# Fitting a minibinder to a ferritin-like helical surface

A methionine, its flexible nonpolar side chain surrounded by charged neighbours, marks the binding site on a ferritin-like diiron domain-containing protein from unclassified Candidatus Micrarchaeota. The binder is a helical miniprotein of 74 residues. All structures and binding effects described here come from computation, not measurement.

Target: MTRRKVIDLLNTALELEHSARIQYLSHAETLFGLDSEPIIVRLKEIAGDELKHEEMFREQIGALGGVPSMKLAPTLQADGIKKVLEVNLKGETDAIDFYRKILEEIRNSKDELKYEDLRLEHQVRHVIMDEMEHAQELKLLLG

Starting binder: MSFEEYRERLRRRMLRLAERFFRRNGRRMSRWFLEFARRMVEWYLNLLESEEDPLFYDDIFDAFERFLRRIARR

The methionine is the target's M129. The binder's second helix lays W32, F36, R39, M40, W43, Y44 and L47 along the target from L141 to M129. In the following loop, binder E52 and D53 pair with target R100 and R107. The third helix sets L55 and F56 against target R125, while binder R70 and R74 meet acidic residues at the far end. Every replacement is made in the binder, on the running best, which is initially this sequence.

## Design 1: A63S

The A63S variant should bind the target about as well as the running best. A63, in the third helix, only grazes target M129 and E133. Serine adds a small hydroxyl group, but the model cannot place this variant reliably, so its contacts are unknown. Alanine stays.

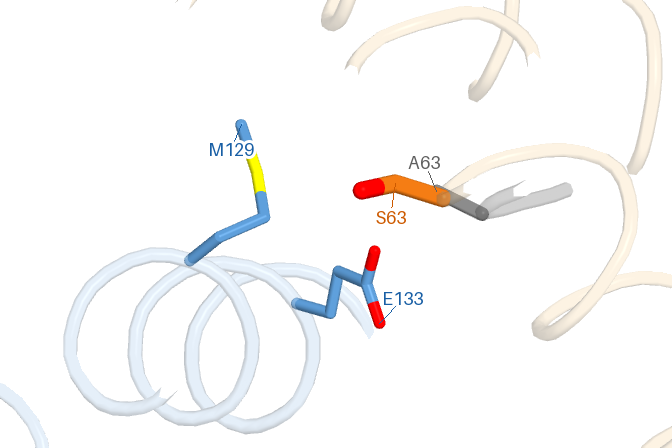
A63S beside target M129 and E133, with the old side chain gray, the new one orange and target residues blue. The close-ups each come from a single predicted structure, whose polar contacts are dashed; the description keeps to bonds found in a majority of the models.

## Design 2: A63H

A63H is predicted to loosen the binder's hold on the target. A bulky, polar ring may be hard to accommodate where only a methyl group stood, although the pose is too uncertain to confirm this. The replacement is dropped.

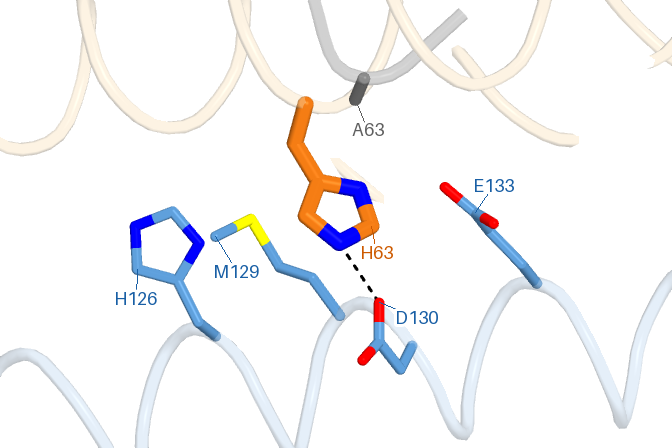
A63H with target H126, M129, D130 and E133.

## Design 3: F36L/F56Y/A63L

With F36L/F56Y/A63L in place, the target is expected to be engaged worse than by the running best. F36 loses the ring that lies against target E137 and L140, F56 gains a hydroxyl near target R125 and I128, and position 63 grows. No dependable pose emerges, and the loss cannot be traced to one replacement. None is kept.

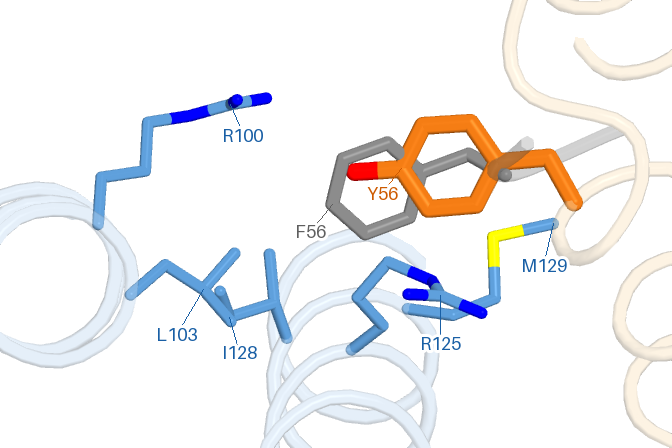
F56Y, laid onto the earlier pose, with target R100, L103, R125, I128 and M129.

## Design 4: D59V

Should D59V be made, predicted recognition of the target deteriorates. D59, in the third helix, has no lasting contact with the target, and the valine variant cannot be positioned with confidence. The contacts offer no explanation, and aspartate remains.

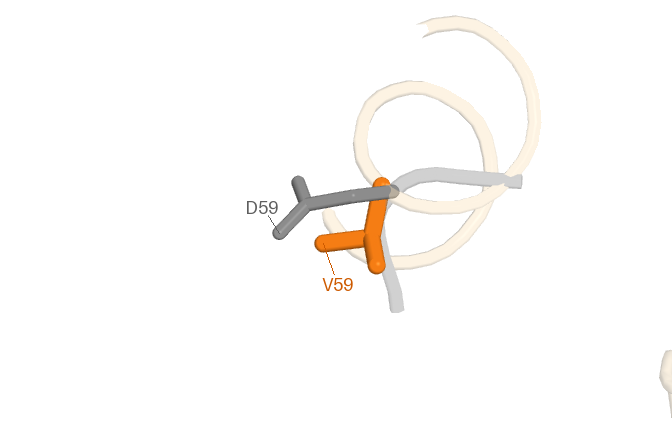
D59V, laid onto the earlier pose, with no target residue close enough to draw.

## Design 5: I71E

The I71E variant is predicted to bind less tightly than the running best. I71, late in the third helix, brushes target R42 and E137. Glutamate could pair with the arginine, but repulsion from E137 and nearby E45 may outweigh that. The pose is unresolved, and the replacement is discarded.

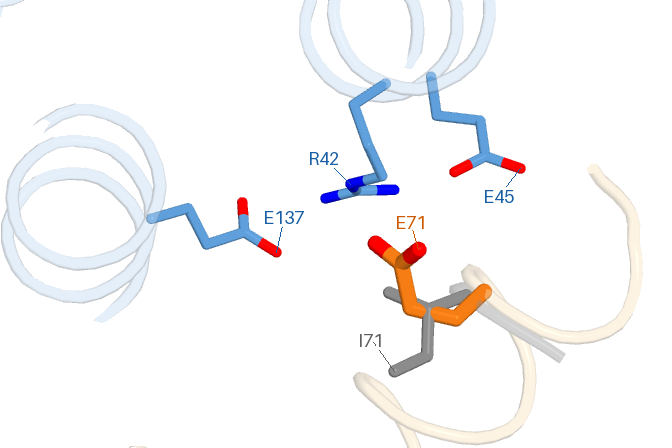
I71E, laid onto the earlier pose, near target R42, E45 and E137.

## Design 6: L55G

L55G leaves the computed hold on the target looser. L55 rests against target R125 at the start of the third helix, and glycine removes that side chain while making the backbone more flexible. Either effect could matter here, but there is no reliable pose to consult. Leucine stays.

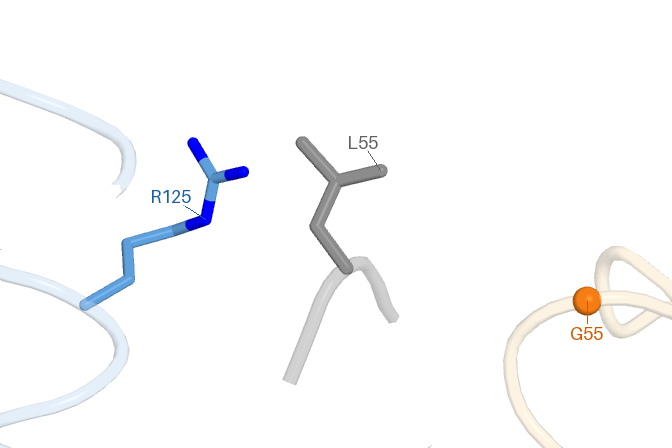
L55G, laid onto the earlier pose, beside target R125.

## Design 7: Y44F/L47V/A63H

With Y44F/L47V/A63H in place, modelled engagement is worse than for the running best. Phenylalanine cannot make Y44's hydrogen bond to target E133, and valine has less reach than L47 toward target M129 and M132. The placement is uncertain, and A63H is already unfavourable alone, so neither second-helix replacement can be singled out. The set is dropped.

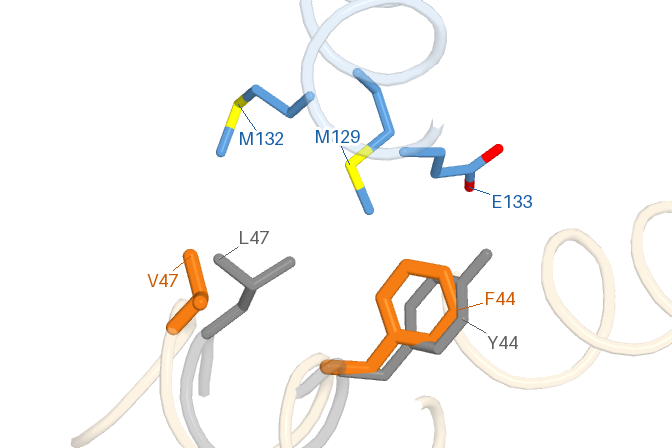
L47V and Y44F, laid onto the earlier pose, with target M129, M132 and E133.

## Design 8: L55G/D59V/A63H

Should L55G/D59V/A63H be made, recognition is predicted to improve greatly. G55 keeps only a faint contact with target R125, but V59 now nestles against R125, H126 and M129, where aspartate made no regular contact. H63 hydrogen-bonds to target H126 and D130 and leans on M129. Elsewhere, binder W43 gains M129, while the salt bridge from binder E52 to target R100 disappears, as does binder F67's close fit against E137.

Each of these replacements is unfavourable alone, so the gain belongs to the combination. One possibility is that removing the leucine lets the helix settle where valine can reach the target. This design becomes the running best.

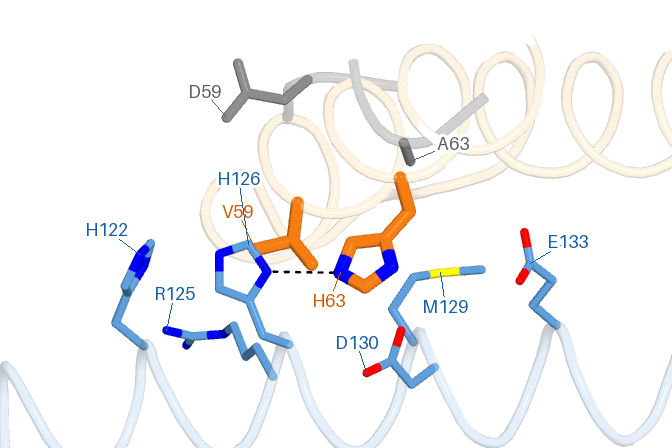
A63H and D59V with target H122, R125, H126, M129, D130 and E133.

## Design 9: L47R/V59E/I60E

The L47R/V59E/I60E variant should bind far less tightly than the running best. L47 touches target M132, and both V59 and I60 touch M129. Charged groups at these nonpolar contacts would probably be costly to strip of water, though no trustworthy pose is available and the individual effects are unknown. All are rejected.

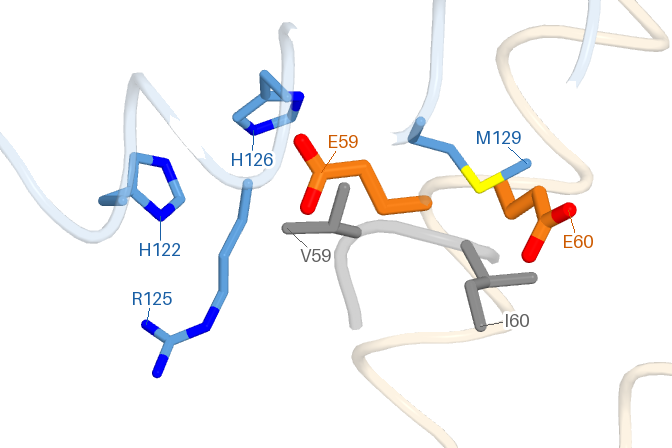
V59E and I60E, laid onto the earlier pose, with target H122, R125, H126 and M129.

## Design 10: F36D/F56L/F67W

F36D/F56L/F67W leaves the predicted hold much looser. D36 keeps none of phenylalanine's contacts with target E137, L140 and L141, a patch that seems ill suited to an acid. L56 trades target L103 for M129, and W67 finds no stable partner. Binder W32 and R39 also lose L141 and L140, suggesting that this end of the interface lifts away. The set is not kept.

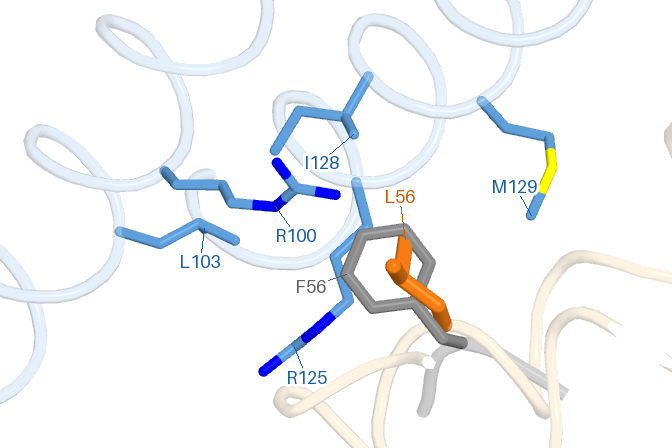
F56L with target R100, L103, R125, I128 and M129.

## Design 11: W32F/L47K/R70Y

With W32F/L47K/R70Y in place, the target is expected to be engaged far worse. The ring against target L141 shrinks, a charge arrives beside M132, and R70's salt bridges to target E133 and E137 become impossible. Any of these could contribute, and the model settles on no clear pose. The running best stands.

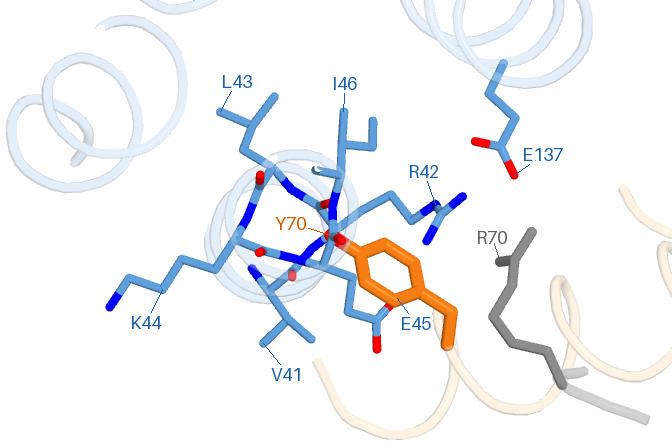
R70Y, laid onto the earlier pose, near target R42, E45 and E137.

## Design 12: F36L/F56L/R70Y

Should F36L/F56L/R70Y be made, computed recognition deteriorates sharply. L36 and Y70 both lack persistent contacts, and L56 retains target R125 but loses L103 and I128. Leucine preserves nonpolar character, yet in this combination it covers less of the target than either phenylalanine does. These replacements are dropped.

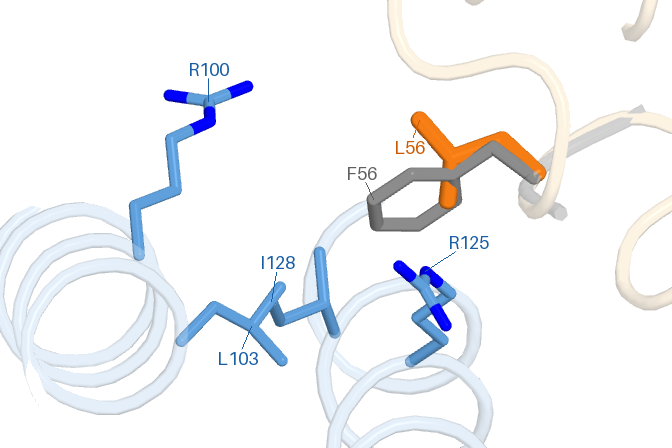
F56L with target R100, L103, R125 and I128.

## Design 13: F36I/I60V/R70H

The F36I/I60V/R70H variant is predicted to bind far less tightly than the running best. I36 loses the patch around target L140, and the shorter, largely neutral H70 forms neither of arginine's salt bridges. V60 still touches target M129, but a surviving contact does not prove a replacement harmless. None is carried forward.

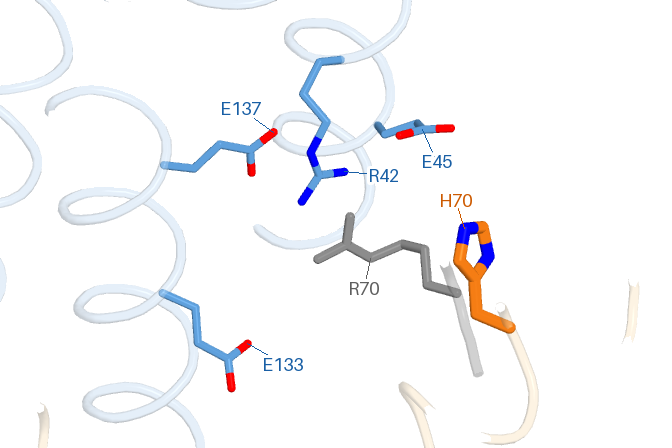
R70H with target R42, E45, E133 and E137.

## Design 14: I60V

I60V alone leaves the modelled hold much looser. Valine, one carbon smaller, still meets target M129, but the binder shifts. Its W32 loses L141 and its F36 loses E137 and L140, and a new salt bridge from binder E51 to target R100 does not compensate. Isoleucine apparently helps set the angle of the whole binder, so this replacement could also explain much of the previous result. I60 stays.

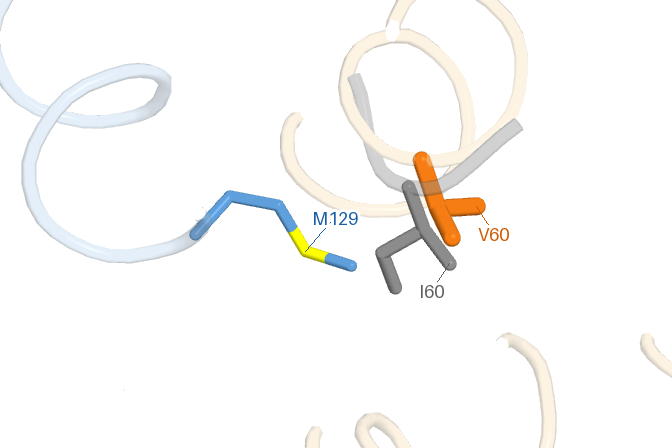
I60V beside target M129.

## Design 15: H63A

With H63A in place, the target is predicted to be engaged far better than by the running best. Alanine gives up the hydrogen bonds to target H126 and D130 and simply fits against M129, while binder F36 loses L141. The contacts alone do not explain the gain, but histidine's bulk and burial may cost more than its bonds return, in keeping with design 2. The reversion also shows that L55G and D59V need no help from histidine. This becomes the running best.

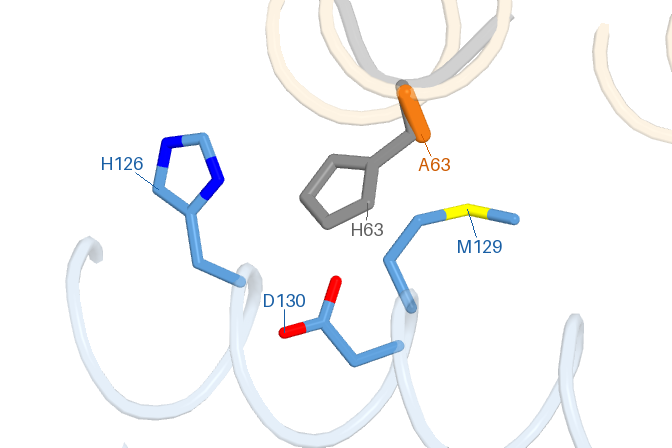
H63A with target H126, M129 and D130.

## Design 16: D53Q

Should D53Q be made, recognition is expected to deteriorate markedly. D53, in the loop, forms salt bridges with target R107 and R125. Neutral glutamine loses them and merely skims R100, which suggests that this basic patch needs a negative charge. Aspartate is retained.

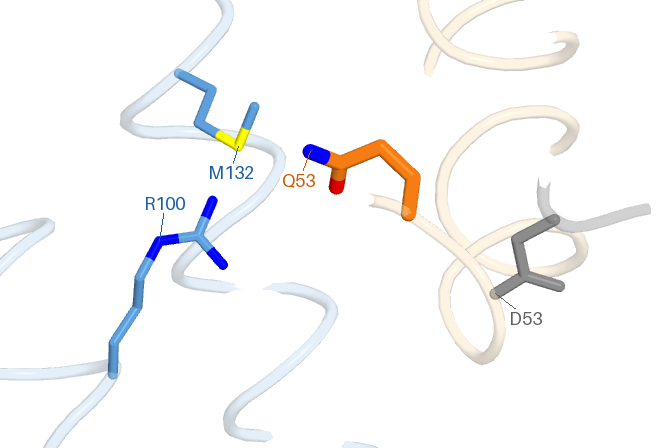
D53Q, with the old binder laid onto the new pose, near target R100 and M132.

## Design 17: F56M

The F56M variant should bind about as well as the running best. F56 lies against target L103, R125 and I128, whereas methionine keeps R125 and turns to M129. A long, flexible nonpolar chain can evidently substitute for the ring, but with no clear advantage, phenylalanine stays.

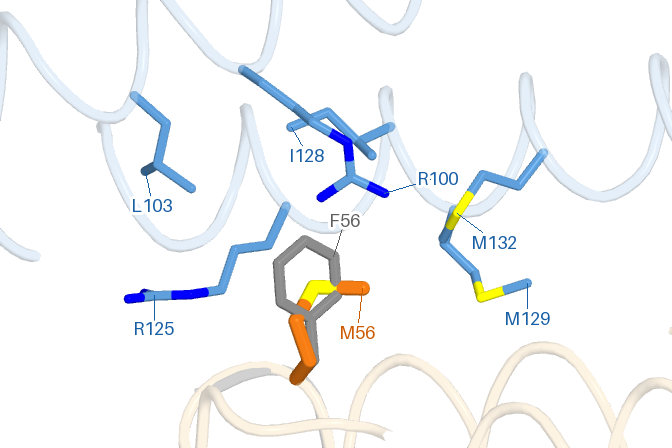
F56M with target R100, L103, R125, I128, M129 and M132.

## What the target wants from a binder

The overall best is design 15, which differs from the start only by L55G/D59V. Its interface is modelled with confidence, and it is predicted to bind far better than the starting design.

Final binder: MSFEEYRERLRRRMLRLAERFFRRNGRRMSRWFLEFARRMVEWYLNLLESEEDPGFYDVIFDAFERFLRRIARR

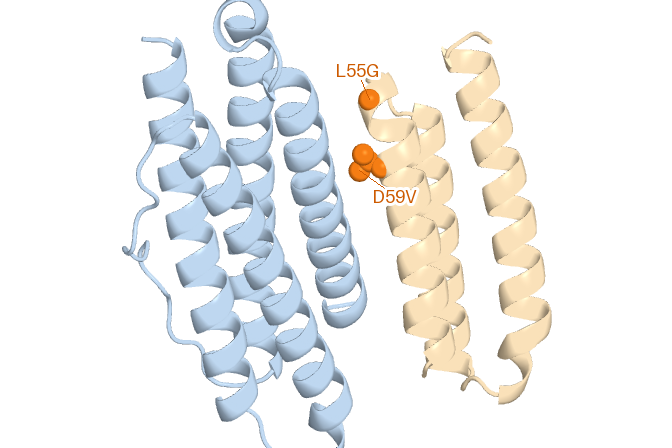
The final complex, with the target pale blue, the binder pale orange and the positions changed by L55G/D59V as orange spheres.

The predictions favor a close-fitting nonpolar cluster around target M129, supplied by binder W43, Y44, L47, V59, I60 and A63. Position 60 prefers isoleucine to valine, position 63 does best small, and valine at 59 helps in company with glycine at 55. Position 56 accepts phenylalanine or methionine against target R125. Binder W32, F36 and M40 extend the nonpolar surface to target L140 and L141, although the replacements at 32 and 36 are tested only in combinations.

Around this core, the predictions favor complementary charges, most clearly an acid at binder position 53 facing target R107 and R125. In the final model, binder R66 also pairs with target D130, R70 with E133 and E137 despite the nearby R42, and R74 with E45, while Y44 hydrogen-bonds to E133. The changes to avoid are neutralizing D53, shortening I60, placing histidine at 63 and adding an acid at 71. Combinations that put charges against the target's methionines, or remove F36 or R70, also fare poorly.